Interviewer: What does the starting design look like on its target?

The target, a galectin from the gar family Lepisosteidae: MSEVCVRNLAFKAGQTMKVKAAINSDASCFSINIGHSENDLALHFNPRFNAHGDSNTIVCNSRQGGAWGSEQRESVFPFQAGETFKVYITHNKDSFQVKLPDGNVVTFPNRHGDDMYNYFHMDGNAKFVSIKVD

The starting binder, a 76-residue miniprotein: QKKEKEFIVRNTYHLVDGILVIVDEKMNEKELKKYLEAPKVSTGKYRAILPDPLIIELDEKGEEILLKKEIFQEIN

Modelled complex:
């Protein structure tokens, strides 16, 4: 299991962040996190294969001052253990849009309401491959 | 139960506007060996301009073990 932290990569409203990663064959969960710091996350995107009482469920949340907000759960789960995936993330004042590998889009409110984030963190049972902001 | 040594592999990329992007990846010894053996290729507008990554050993608390690495630092 590896942890990756990318700092000073500006992600502005309207830009697209492409994240590529390889899911471990025995993965329980992983997360993609975007914000200002570990304690201030505008998007915590957490696919759970089998973790925290969830099975094949995407859970999204935010974190402010170290405190987690209200969880949002999705009805789709287009991730498979042992596969490499790409997701495309954008944001505006109202929300984040996460384009999933199957083409479905998860929408999560932009609770911080900022137009630029420069902290990226990936954790859990997926190996980071690449990040690109356009 | 021996505590496995951990490292941060720090890559720094120079953007066209002069901003430095810092990418830290935590690795154990086995992962570090694989990483150092793999070829590296720069792509897109985020290019690795610096020579080698900085390898930082971590202590048991997960904090960086400070060495005399001032030859890799710019003036503060």
């Amino acid at each position: 299991m590896s942890e990756v932290c990318v700092r000073n990569l500006a992600f502005k409203a309207g830009q697209t962040m492409k994240v590529k990663a390889a899911i471990n064959s025995d993965a329980s969960c992983f997360s993609i996190n975007i914000g200002h710091s570990e304690n201030d996350l505008a998007l915590h995107f957490n696919p759970r294969f089998n973790a925290h009482g969830d099975s094949n469920t995407i859970v999204c949340n935010s974190r402010q001052g170290g405190a987690w907000g209200s969880e949002q759960r999705e009805s789709v789960f287009p991730f498979q253990a042992g596969e490499t995936f790409k997701v495309y993330i954008t944001h505006n004042k109202d929300s984040f849009q996460v384009k999933l590998p199957d083409g479905n889009v998860v929408t999560f409110p932009n609770r911080h309401g900022d137009d630029m984030y420069n902290y990226f963190h990936m954790d859990g049972n997926a190996k980071f491959v690449s990040i690109k902001v356009d | 139960q021996k505590k496995e040594k951990e490292f941060i592999v720090r890559n720094t990329y120079h953007l066209v506007d002069g901003i430095l992007v810092i990418v830290d990846e935590k690795m154990n010894e086995k992962e570090l060996k694989k990483y150092l053996e793999a070829p590296k290729v720069s792509t897109g507008k985020y290019r690795a301009i610096l020579p080698d990554p900085l390898i930082i050993e971590l202590d048991e608390k997960g904090e960086e073990i400070l060495l005399k690495k001032e030859i890799f630092q710019e003036i503060n």

Designer: All structures and outcomes here are model predictions, untested by experiment. The binder's second strand pairs with the target's first: binder I22, D24 and K26 form backbone hydrogen bonds with target R7, C5 and E3. Binder V21, V23 and E25 rest against target L9, V6 and V4, and binder Y46 lies on target L9 and K132.

Interviewer: What happens with R10->N and E31->W in the binder?

Designer: R10, on the first strand, sits near the like charge of target R7, and helical E31 grazes target M1. Predicted binding is reduced. The variant has no reliable placement, so any relief of charge repulsion is not enough, and either replacement could be responsible.

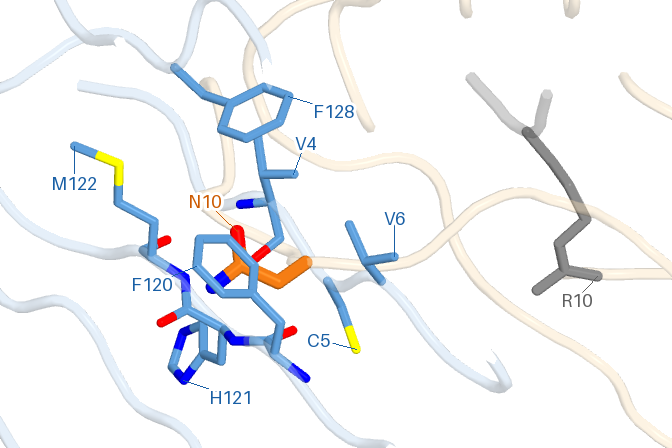
R10->N overlaid on the earlier pose near target V4, V6 and F128, with the old side chain gray, the new one orange and target residues blue. Each close-up shows one of several predicted models, with close polar atoms joined by dashes; the discussion ignores those that don't recur across predictions.

Interviewer: And D52->R?

Designer: D52, on the fourth strand, has no lasting contact with the target. Predicted binding is essentially unchanged. Arginine finds no partner either, which probably explains why the charge reversal matters so little.

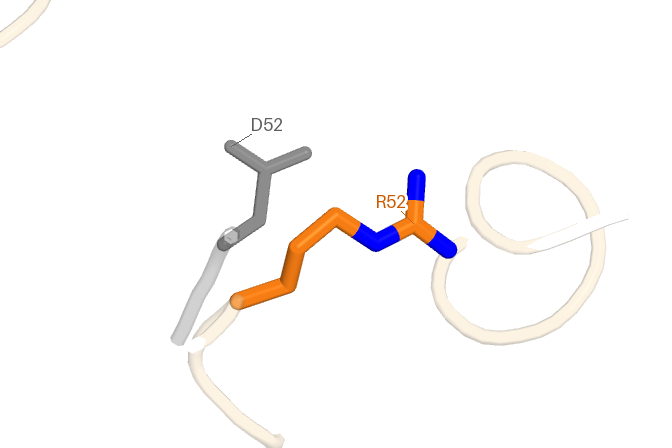
D52->R, with no target residue close enough to show.

Interviewer: What about L36->H with T43->V?

Designer: Neither L36, in a loop, nor T43, on the third strand, holds a contact with the target. The modelled interface improves greatly, and this becomes the running best. The binder shifts: its K40 now makes backbone hydrogen bonds with target V129 and I131, and its P39 lies against target F128. H36 stays clear, while V43 brushes target L9 and V133. Valine suits strands and nonpolar neighbors, so it may encourage this additional pairing, but the two replacements cannot be separated.

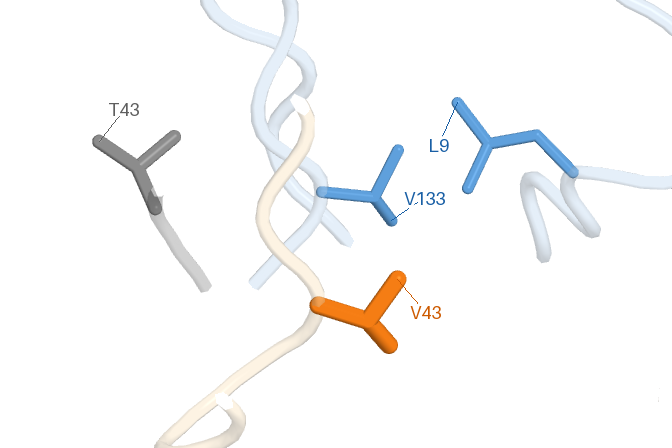
T43->V beside target L9 and V133, with the old binder overlaid on the new pose.

Interviewer: How does that design take A38->P and D59->T?

Designer: Loop residue A38 and fourth-strand D59 both lack steady target contacts. The calculation strongly disfavors the pair. No dependable pose emerges. Proline might distort the approach to the third strand, though the contacts don't settle the cause.

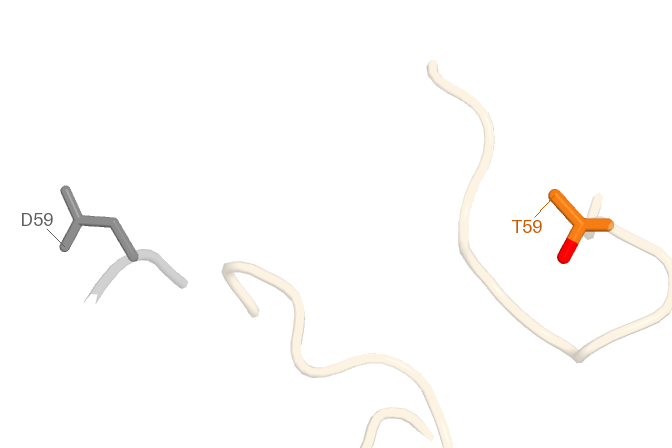
D59->T overlaid on the earlier pose, with no target residue in range.

Interviewer: Suppose the binder gets I19->A and K40->Y.

Designer: I19, on the second strand, lightly touches target N8, and K40 pairs with target V129 and I131. Predicted binding is sharply reduced, with no convincing placement. Tyrosine can make the same backbone bonds, so its bulk, or lost packing at position 19, may be the trouble.

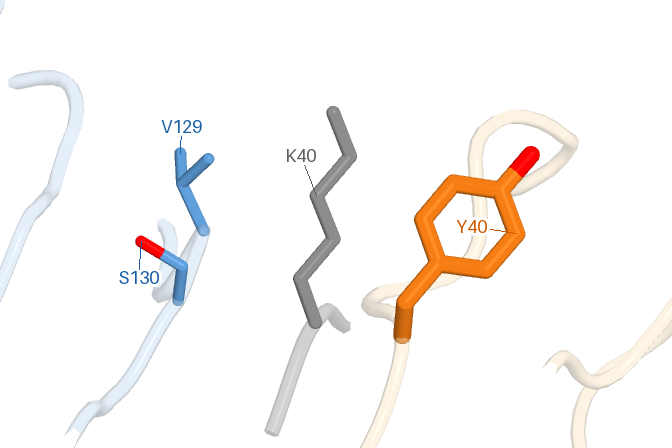
K40->Y overlaid on the earlier pose beside target V129 and S130.

Interviewer: And K40->E with V41->A?

Designer: Next to K40's backbone pairing, V41 nestles against target I131. The modelled interface deteriorates. E40 contacts target S130 and keeps the bond to I131 but not to V129, while A41 hardly reaches I131. Binder S42 leaves target K132, though binder E25 gains a salt bridge to target K127. The third strand seems to loosen, perhaps because alanine fills too little space.

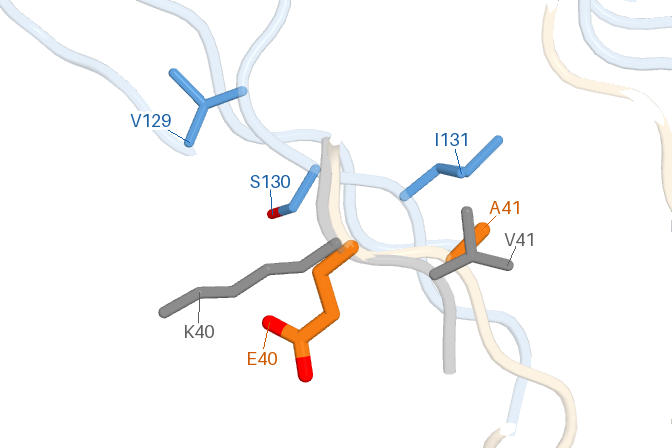
K40->E and V41->A with target V129, S130 and I131.

Interviewer: What if V41->A comes with E25->F instead?

Designer: E25 rests on target V4, and V41 on target I131. This variant is disfavored by the calculation. F25 reaches target V4 and F128, and binder V43 settles on target L9, but A41 again only skims I131. Binder K40 loses its bond to target V129, and binder S42 its contact with target K132. Those shared losses point toward alanine, without isolating it.

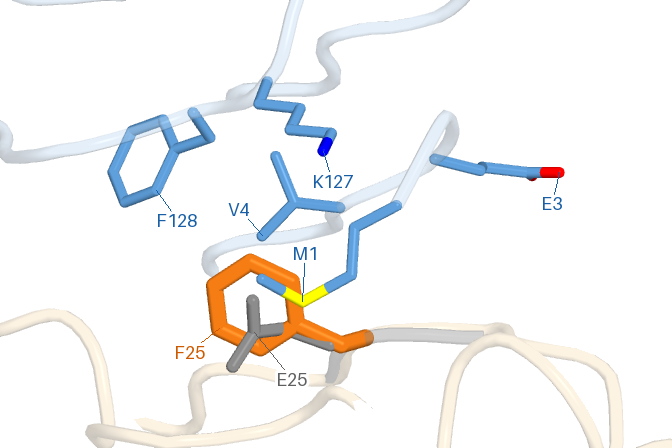
E25->F near target V4, K127 and F128.

Interviewer: How do I22->H and V41->E fare?

Designer: I22 pairs with the backbone of target R7, and V41 covers target I131. Predicted binding is greatly reduced, and the binder has no trustworthy pose. Both paired strands lose a nonpolar, strand-favoring residue, and a charge against I131 is plausibly costly.

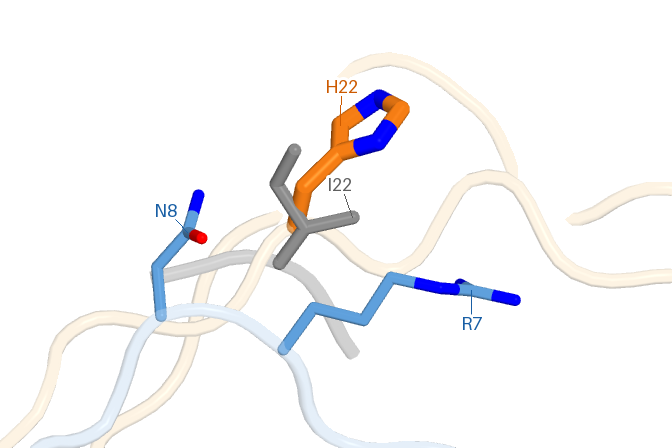
I22->H overlaid on the earlier pose beside target R7 and N8.

Interviewer: What does Y46->H do alone?

Designer: In the running best, loop residue Y46 no longer holds a target contact. The modelled interface deteriorates markedly. Histidine makes none either, but the binder moves, parting its P39 from target F128 and its K40 from target V129. Tyrosine may support the binder's own shape.

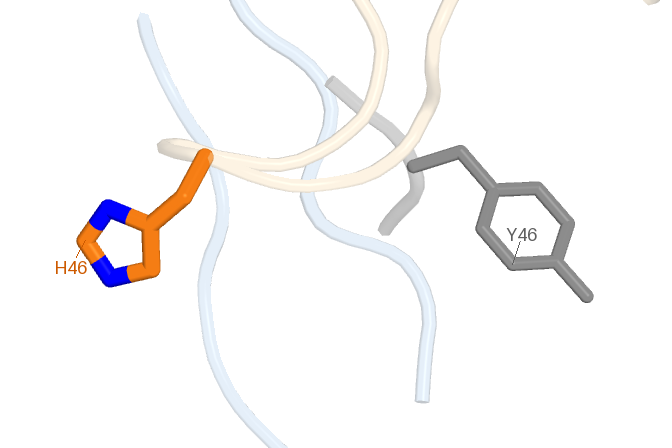
Y46->H with the old binder overlaid on the new pose and no target residue in range.

Interviewer: And H14->R?

Designer: H14, on the first strand, has no persistent target contact. The replacement is heavily disfavored by the calculation. No reliable pose remains, and the contacts don't explain why.

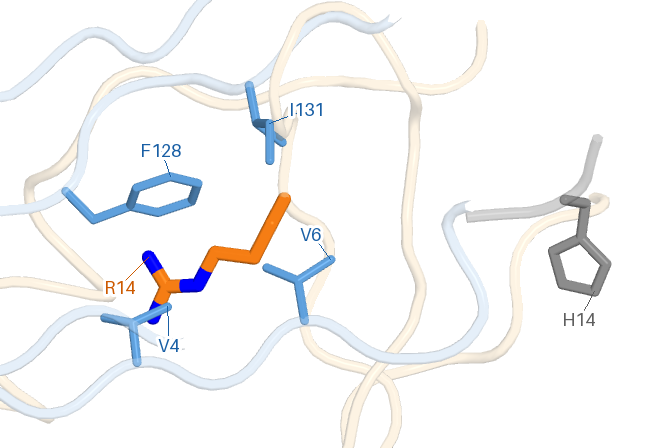
H14->R overlaid on the earlier pose near target V4, V6, F128 and I131.

Interviewer: What comes of I19->T, E25->L and P51->V together?

Designer: I19 grazes target N8, E25 lies on target V4, and fourth-strand P51 is out of contact. Predicted binding is improved, and all three carry forward into the running best. Each position keeps its contact pattern. Leucine is a natural nonpolar partner for V4, and valine may regularize the fourth strand, but no single replacement can claim the gain.

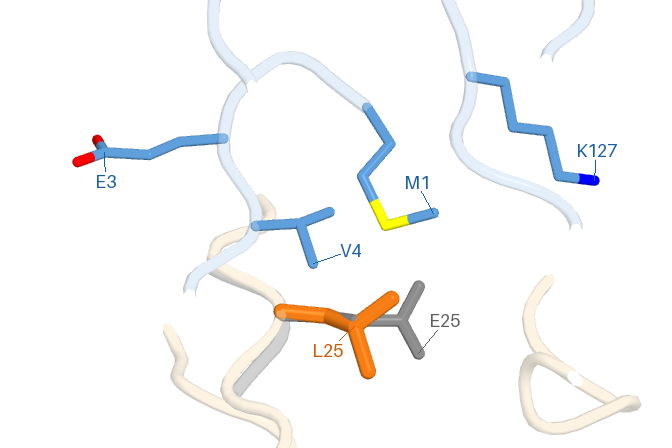
E25->L near target E3, V4 and K127.

Interviewer: From there, what about L20->V and V43->P?

Designer: L20 has a hydrogen bond to target N8 involving backbone, and V43 brushes target L9 and V133. The modelled interface deteriorates badly. Those contacts survive, but binder K40 loses its bond to target V129. Proline lacks a backbone NH and could disturb the third strand, although V20 may contribute.

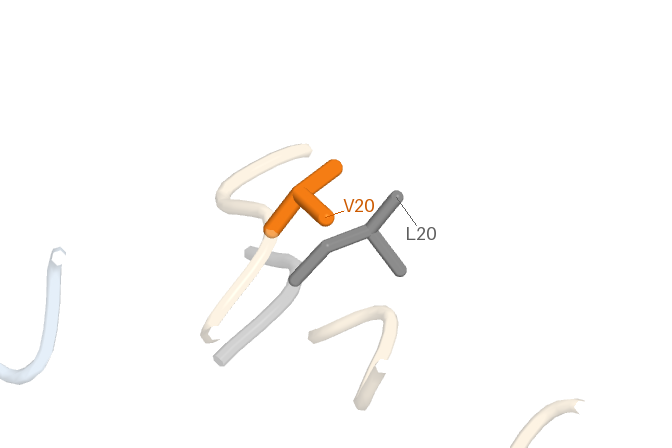
L20->V, with no target residue near enough to show.

Interviewer: How does H14->R behave in this background?

Designer: H14 still holds no target contact. This time predicted binding is about unchanged, and R14 makes no contact either. The intervening replacements may make the design more tolerant, so the earlier result is no general rule against arginine here.

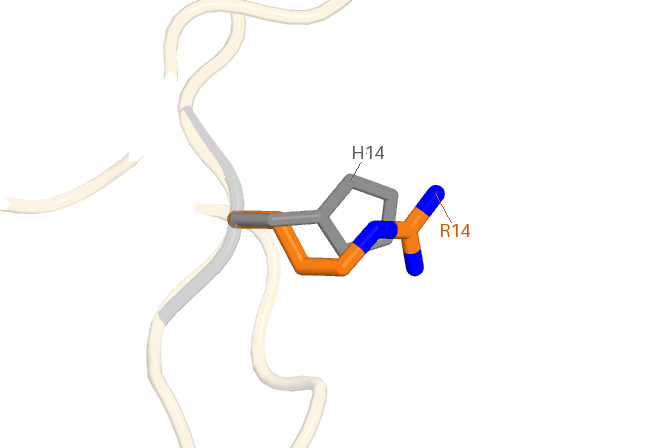
H14->R, with no target residue in range.

Interviewer: And L20->Q alone?

Designer: L20 has that hydrogen bond to target N8. The calculation shows no real preference. Glutamine keeps the bond, which suggests that it doesn't depend on leucine's side chain. The running best retains L20.

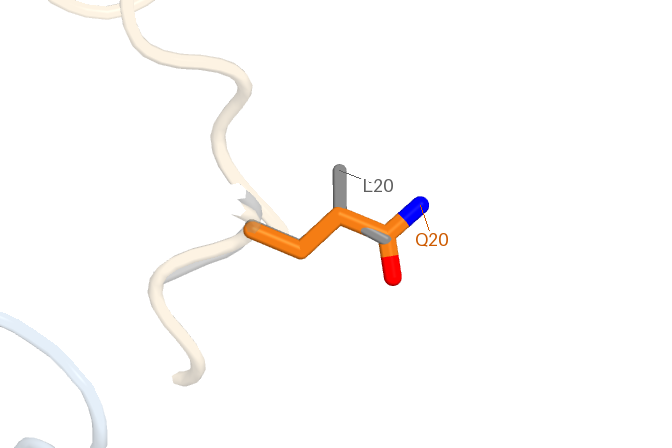
L20->Q, with no target residue close enough to show.

Interviewer: What happens with L25->N and V41->M?

Designer: L25 sits against target V4, and V41 against target I131. Predicted binding is reduced. Both new residues keep those partners, so the difference may be one of fit: asparagine is polar, and methionine is more flexible and less strand-favoring than valine.

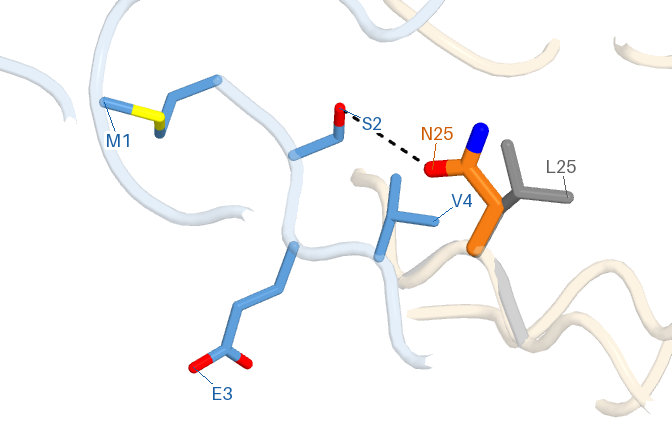
L25->N near target M1, S2, E3 and V4.

Interviewer: Consider L20->W, D24->E and V41->I.

Designer: L20 bonds to target N8, and V41 contacts target I131. D24 pairs with target C5 and forms a salt bridge with target R7. The calculation disfavors this variant by a wide margin. The binder docks differently: E24 pairs with target I131 and V133 and bridges to K132, W20 skims target V129, and I41 meets target L9. The larger side chains may not fit the previous arrangement, even though two of the replacements look conservative.

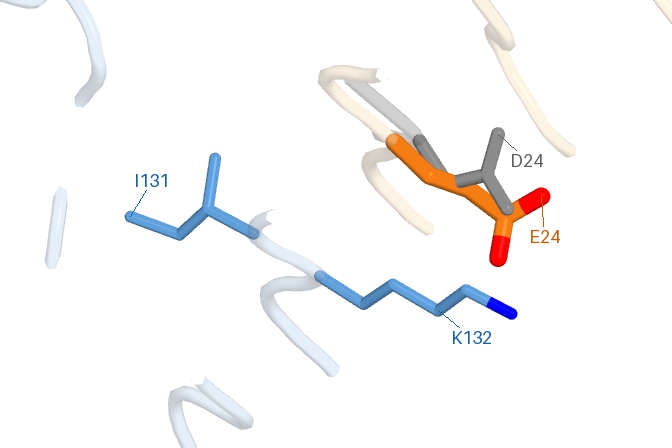
D24->E near target I131 and K132, with the old binder overlaid on the new pose.

Interviewer: What about P39->L?

Designer: P39, just before the third strand, leans on target F128. Predicted binding is much reduced. Leucine still touches F128, and binder G44 gains hydrogen bonds to target K132 and D134, but binder K40 loses its bond to target V129. Proline's rigidity probably helps position the start of the strand.

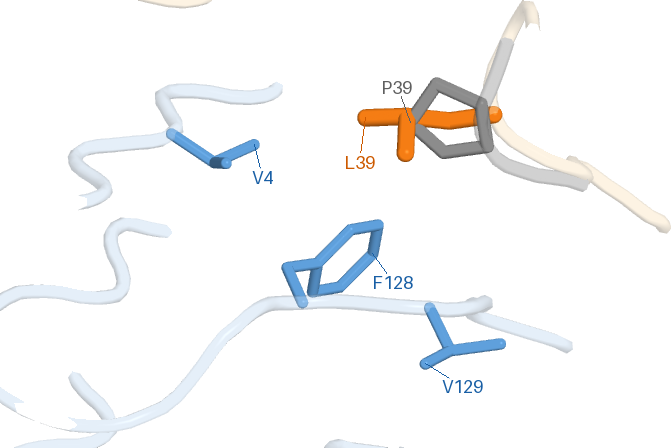
P39->L near target V4, F128 and V129.

Interviewer: And P53->E?

Designer: P53, on the fourth strand, has no steady contact with the target. The modelled interface improves, making this the running best. Glutamate makes no contact either, so the cause is unclear; restoring a backbone NH might help the binder's fold.

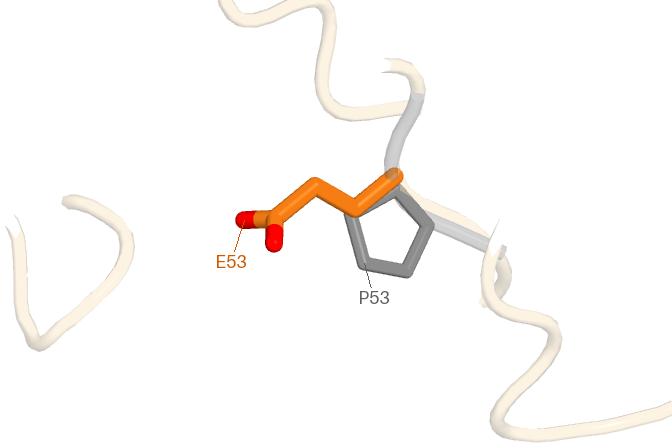
P53->E, with no target residue in range.

Interviewer: Which design comes out best overall?

Designer: That one, carrying I19->T, E25->L, L36->H, T43->V, P51->V and P53->E. Its predicted binding is greatly improved over the start, and its interface is confidently modelled.

Its sequence: QKKEKEFIVRNTYHLVDGTLVIVDLKMNEKELKKYHEAPKVSVGKYRAILVDELIIELDEKGEEILLKKEIFQEIN

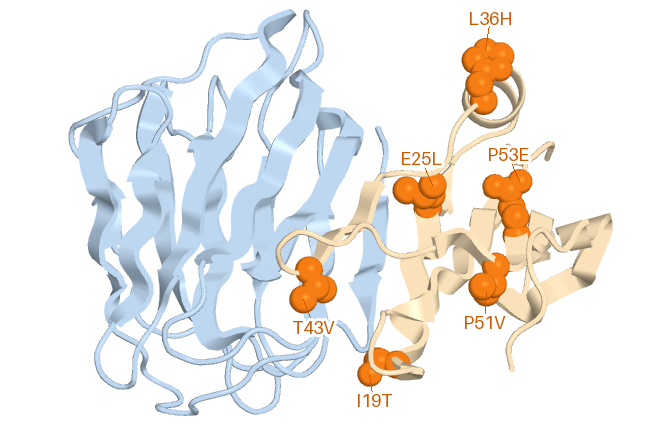
The final complex, with the target pale blue, the binder pale orange and side chains that differ from the start as orange spheres.

Interviewer: So what does this target want from a binder?

Designer: The predictions favor backbone pairing with both of its terminal strands. Binder I22, D24 and K26 pair with target R7, C5 and E3, while binder K40, S42 and G44 pair along target V129, I131 and V133. Nonpolar side chains fill in around them: binder V21 on target L9, V23 on V6, L25 on V4, and V41 on L9 and I131. Binder D24 supplies a negative charge for target R7, and a rigid proline at binder position 39 meets target F128. Position 20 tolerates a polar glutamine.

The calculation disfavors every variant that replaces binder V41, though always alongside other replacements, and every variant that loses the bond from binder K40 to target V129, even when contacts appear elsewhere. It also argues for keeping binder P39 and Y46, and for caution with new prolines at positions 38 and 43. Residues that never touch the target deserve attention too, as the predicted gain from P53->E shows.